The target was a DUF6894 domain-containing protein from Methylobacteriaceae.

Target sequence: MATYRFHCTNGLECLLDAEGQRVRPGESIRRRAAQVAEGVRRRFGGDWSDWSVTVHDLEGRQVLLLPFGAEAAGMALAA

Starting antibody Fv, numbered sequentially along its heavy (H:) and light (L:) chains: VH: QITLKESGPTLVKPTQTLTLTCTFSGFSIADKHFSASWIRQPPGKALEWLASILLYDRKAYNPSLKSRLTVTKDTSKNQVVLTMTNMDPVDTATYYCARVYAGVIDYWGQGTLVTVSS VL: DIQMTQSPSSLSTSVGDRVTITCRASQDIHDLLAWYQQKPGKAPKLLIYDADVLQSGVASRFSGSGSGTDFTFTISSLQPEDVATYFCQQIFVSPTTFGQGTKLEIK

Every structure and every effect on binding described here was computed, not measured.

The first round tried L:I91Y/L:F92Y in CDR-L3. L:I91 only grazed R30 and V63 (target residues carry no prefix), while L:F92 lay against Y4, I29 and V63. Predicted affinity was essentially unchanged, so the starting design remained the parent sequence. L:Y92 kept the ring contacts and added a hydrogen bond to Y4, while L:Y91 stayed as marginal as the isoleucine.

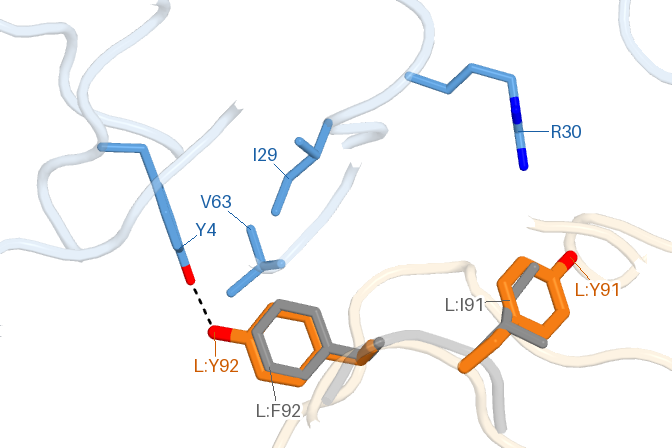
L:I91Y/L:F92Y near Y4, I29, R30 and V63, with old side chains gray, new ones orange and target residues blue. Dashes in these pictures mark polar contacts in a single prediction; the text counts only contacts that most of the models share.

Next came L:H30G in CDR-L1. The histidine nestled among Y4, V23, E27 and I29, hydrogen bonding to Y4 and the backbones of R24 and E27. The variant was predicted to bind about as well and was set aside. Glycine just brushed I29, and L:D28 and L:D31 lost hydrogen bonds too, so this network apparently contributed less than its extent suggested.

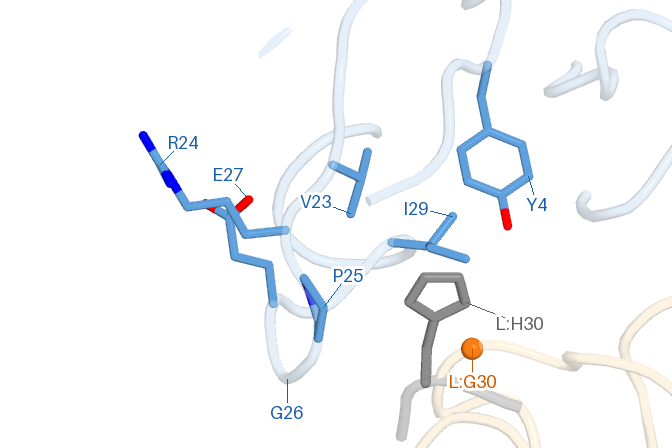
L:H30G with target residues Y4, V23, R24, E27 and I29.

In CDR-H3, H:D106S replaced an aspartate that lightly touched L77. It was expected neither to help nor to hurt, and the aspartate stayed. Serine made no lasting target contact, but there had probably been little to lose.

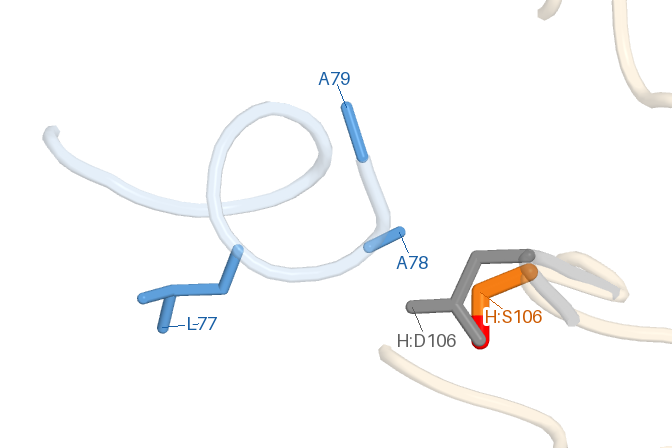
H:D106S beside target residues L77, A78 and A79.

H:K32P altered a CDR-H1 lysine that rested on D50 and formed a salt bridge with it. Predicted affinity held level, leaving the parent sequence in place. Proline still touched D50, and H:H33 gained a hydrogen bond to S52. The charge pair may have been dispensable, or offset by the new bond.

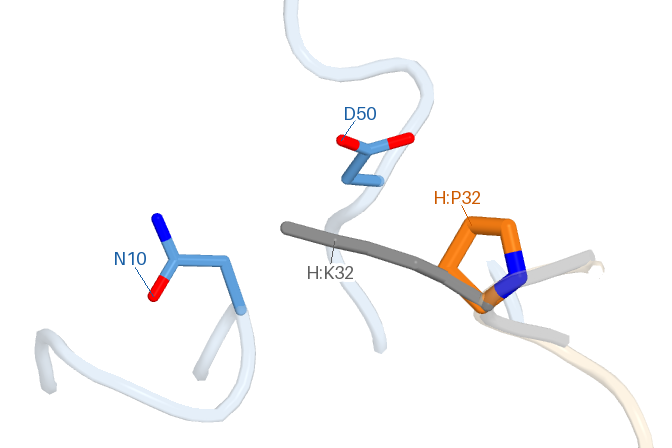
H:K32P near target residues N10 and D50.

Round five combined L:D31E/L:S56A. The CDR-L1 aspartate touched and hydrogen bonded to S28, whereas the CDR-L2 serine had no stable partner. The pair was predicted to improve binding and entered the parent sequence. L:E31 kept the S28 contacts and added hydrogen bonds to the backbones of I29 and R30; L:A56 merely skimmed G74. An extra methylene plausibly brought the carboxylate to the start of a helix, where free backbone amides welcome negative charge, although neither replacement was tested alone.

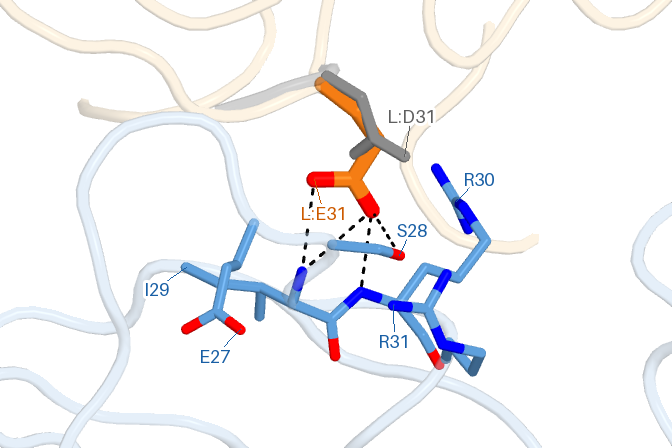
L:D31E alongside target residues E27 through R31.

H:R99I/L:Y49L changed a CDR-H3 arginine with no persistent target contact and a framework tyrosine that lay on A72 and M75 and hydrogen bonded to the A73 backbone. Predicted affinity decreased sharply, and both replacements were dropped. H:I99 reached L77, while L:L49 touched only A73, without the hydrogen bond. The cost could have come from the tyrosine's lost contacts or from a role of the arginine in shaping its loop.

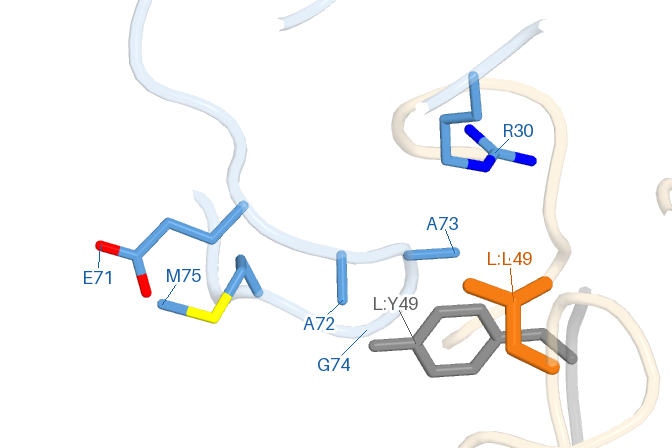
L:Y49L with target residues R30 and E71 through M75.

The seventh round tested H:L55A/L:F92Y. The CDR-H2 leucine leaned on L65, and the phenylalanine on Y4, I29 and V63. This combination was expected to enhance affinity and was carried forward. H:A55 still met L65, and L:Y92 hydrogen bonded to Y4 while giving up I29. H:H33 exchanged its S49 backbone bond for one to W51 and settled against D50 and W51, as H:K32 lost its salt bridge. A smaller side chain may have let the heavy-chain loops reseat, but neither replacement was isolated, and L:F92Y had earlier been part of a neutral pair.

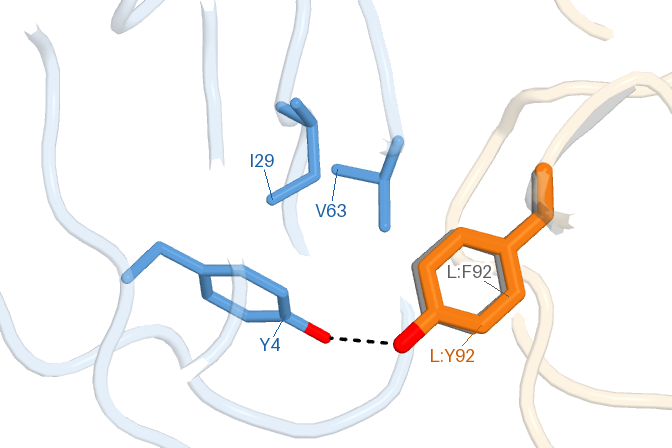
L:F92Y among target residues Y4, I29 and V63.

Both replacements in L:D28W/L:H30R lay in CDR-L1. The aspartate touched P25 and hydrogen bonded to the G26 backbone; the histidine contacted Y4, V23, I29 and the E27 backbone. The variant was predicted to bind far worse and was discarded. It could not be placed reliably on the target, so its contacts were unknown. Two bulky side chains may simply have crowded this edge.

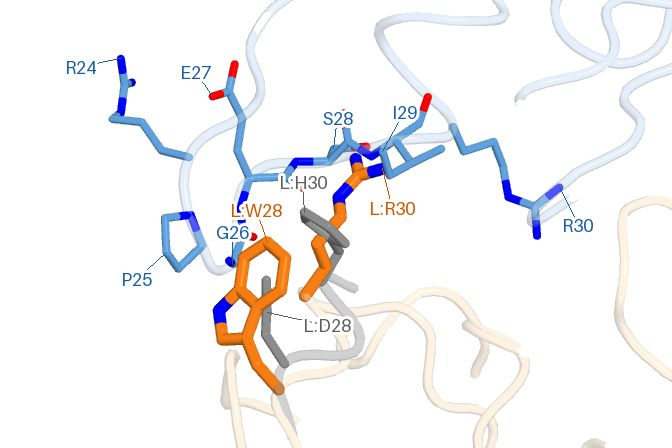
L:D28W/L:H30R, overlaid on the parent sequence's pose, near target residues R24 through R30.

H:K32R/H:A102D involved a lysine now only grazing D50 and a CDR-H3 alanine that touched M75 and hydrogen bonded through its backbone to R30. The pair was expected to reduce affinity greatly and was not kept. H:R32 brushed N10 and D50, and H:D102 retained the backbone bond but lost M75. The binder shifted, costing H:H33, H:Y56 and H:Y101 contacts with W51, S52 and P67, respectively. A carboxylate may have fitted poorly in the alanine's place, though the arginine could have shared the blame.

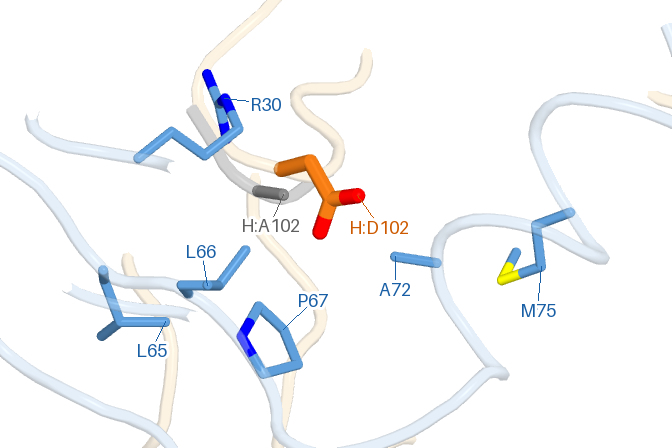
H:A102D with target residues R30, L65, P67, A72 and M75.

Round ten made the single replacement L:H30A, removing the imidazole that touched Y4, V23 and I29 and hydrogen bonded to Y4 and the E27 backbone. Predicted affinity increased, and alanine joined the parent sequence. It scarcely reached Y4 and I29, but L:E31 now rested on I29, L:L32 met V63, and L:Y92 hydrogen bonded to D57. L:D28 let go of P25 and G26, and H:R58 lost a bond to Q62. A small residue perhaps let its neighbors close in. Glycine, tried in an earlier background, may have offered that room at the price of flexibility.

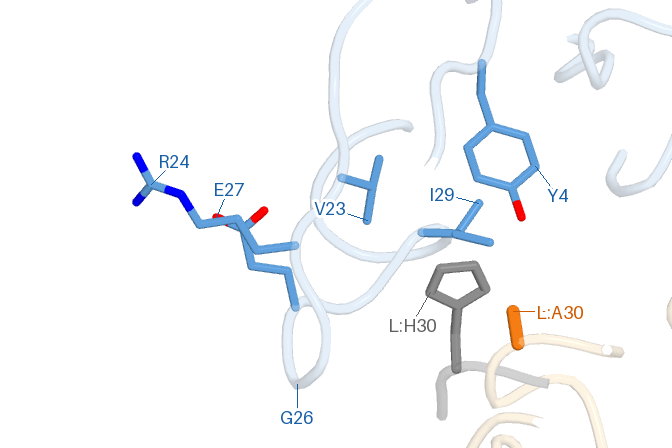
L:H30A near target residues Y4, V23, E27 and I29.

L:Y49V replaced the framework tyrosine, by then lying against M75 and L77. The variant was predicted to bind much as before and was passed over. Valine only brushed R30, and H:Y101 traded L77 for A73, while L:V53 picked up A76 and L77. This end of the target seemed able to find compensating contacts, so losing the ring was probably not enough to explain round six.

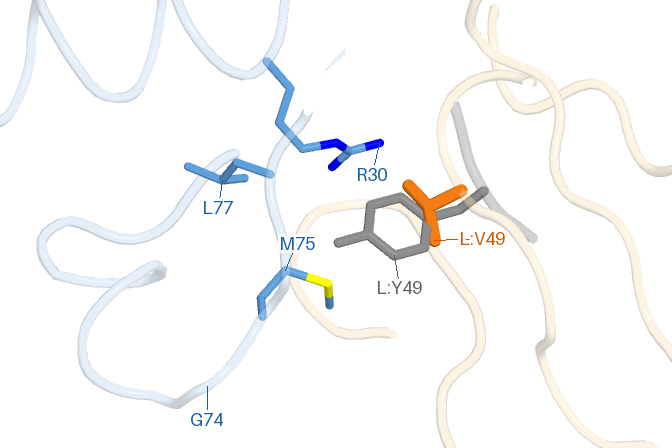
L:Y49V beside target residues R30, G74, M75 and L77.

H:V104Y changed a CDR-H3 valine in glancing contact with R30. It was predicted to impair binding severely, and valine was retained. No dependable arrangement of the complex emerged. With so little direct contact to lose, a reasonable guess was that the ring crowded R30 or distorted the loop.

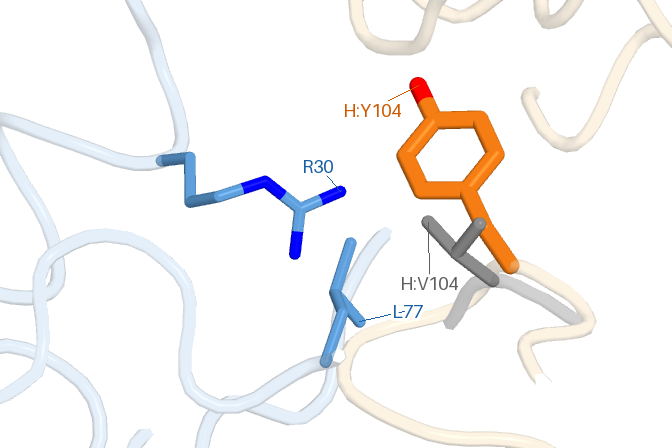
H:V104Y, overlaid on the parent sequence's pose, with target residues R30 and L77.

In CDR-H2, H:R58K exchanged an arginine that just reached Q62. Predicted affinity hardly moved, and the parent sequence stood. Lysine kept the charge but found no steady partner, consistent with a peripheral position.

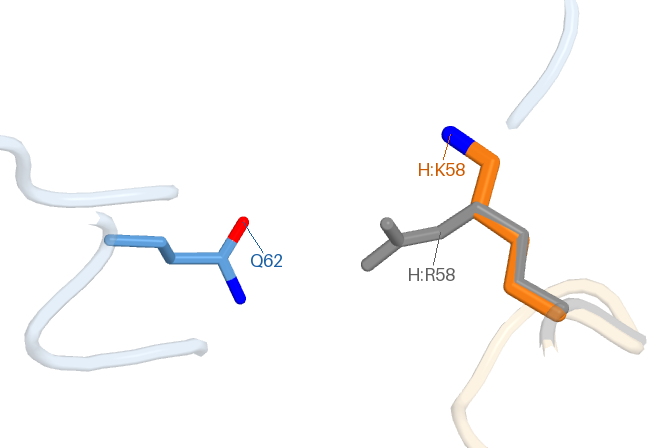
H:R58K near target residue Q62.

H:Y107V took the ring from a CDR-H3 residue that skimmed A78. The replacement was expected to make little difference and was left behind. Valine skimmed A78 too, and H:Y101 lost its contact with L77, which again appeared expendable.

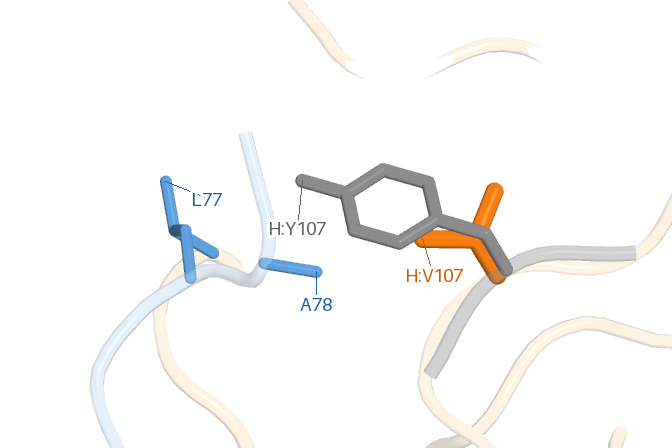
H:Y107V with target residues L77 and A78.

Round fifteen tried H:L54V/L:E31D. The CDR-H2 leucine had no regular target contact, while the glutamate lay on I29 and hydrogen bonded to its backbone. The variant was predicted to bind similarly and was not adopted. H:V54 remained clear of the target, and L:D31 only grazed E27, S28 and I29. Unless the valine compensated, glutamate's reach mattered little in this background, a caution against crediting it alone for round five.

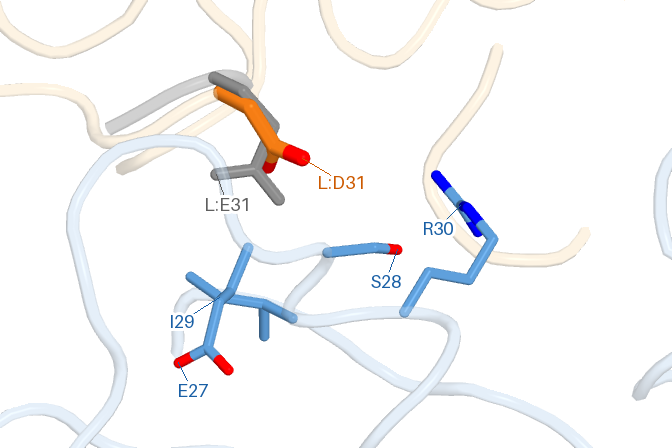
L:E31D alongside target residues E27 through R30.

H:Y107F removed the hydroxyl from the tyrosine lightly touching A78. Predicted affinity stayed about the same, and tyrosine remained. Phenylalanine brushed A78 and A79; taken with the valine result, this suggested that neither hydroxyl nor ring was needed.

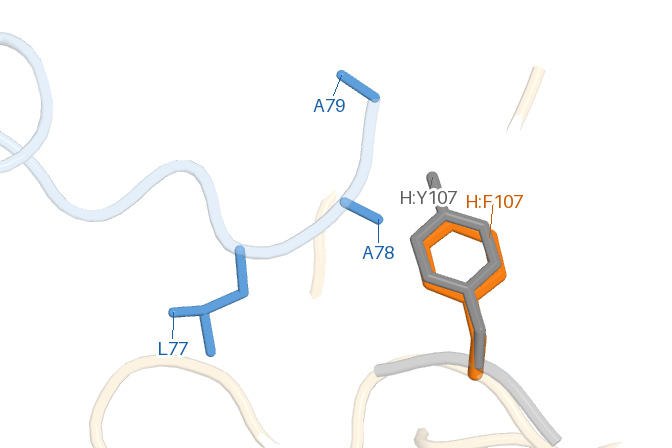
H:Y107F beside target residues L77, A78 and A79.

H:Y56N replaced a CDR-H2 tyrosine that lay across N10, G11 and S52, hydrogen bonding to the S52 side chain and the backbones of T9, D50 and S52. It was expected to hurt badly and was rejected. Asparagine held no stable contact, and H:H33 swapped its backbone bonds with D50 and W51 for one with S49. Although polar, asparagine was probably too short to reach the tyrosine's partners, and it lacked the ring's broad surface.

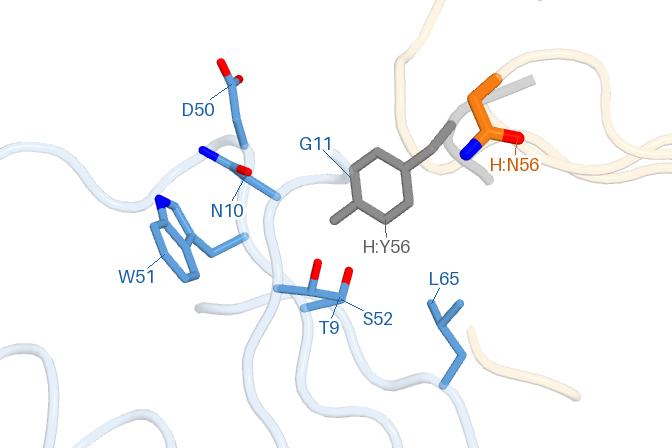
H:Y56N among target residues T9, N10, G11, D50, W51 and S52.

The best design was therefore the parent sequence from round ten, carrying H:L55A/L:H30A/L:D31E/L:S56A/L:F92Y. It was predicted to bind far better than the start, with a confidently modelled interface.

Final sequence: VH: QITLKESGPTLVKPTQTLTLTCTFSGFSIADKHFSASWIRQPPGKALEWLASILAYDRKAYNPSLKSRLTVTKDTSKNQVVLTMTNMDPVDTATYYCARVYAGVIDYWGQGTLVTVSS VL: DIQMTQSPSSLSTSVGDRVTITCRASQDIAELLAWYQQKPGKAPKLLIYDADVLQAGVASRFSGSGSGTDFTFTISSLQPEDVATYFCQQIYVSPTTFGQGTKLEIK

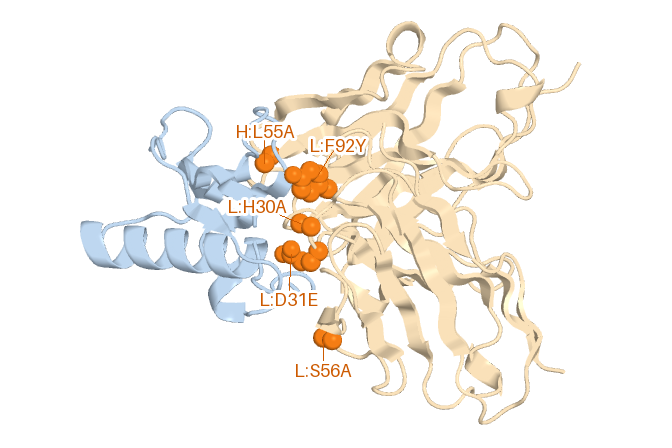
The whole final complex, with the target pale blue, the binder pale orange and side chains that differ from the start as orange spheres.

Overall, the predictions favored a binder that paired aromatic packing with hydrogen bonds to the target's backbone. The clearest requirement was H:Y56, with its ring and hydroxyl between the T9 to G11 and D50 to S52 segments. H:H33 bonded to D50, W51 and S52, H:Y101 covered P67, A70 and A76, and L:D50 formed a salt bridge with R30, though none of these three was varied. On the light chain, the predictions favored a small alanine at L:30 and an aromatic at L:92 against Y4 and V63, where only phenylalanine and tyrosine were compared. Alanine at H:55, against L65, and glutamate at L:31, by the I29 backbone, belonged to favorable pairs, but aspartate later seemed to serve as well at L:31.

The salt bridge at H:32 appeared optional, and single replacements at H:58, H:106, H:107 and L:49 left predicted affinity about where it was. The predictions argued against shortening H:Y56 or placing a large ring at H:104 and, on the evidence of pairs only, against bulk at L:28 and L:30, an acid at H:102, and giving up H:R99.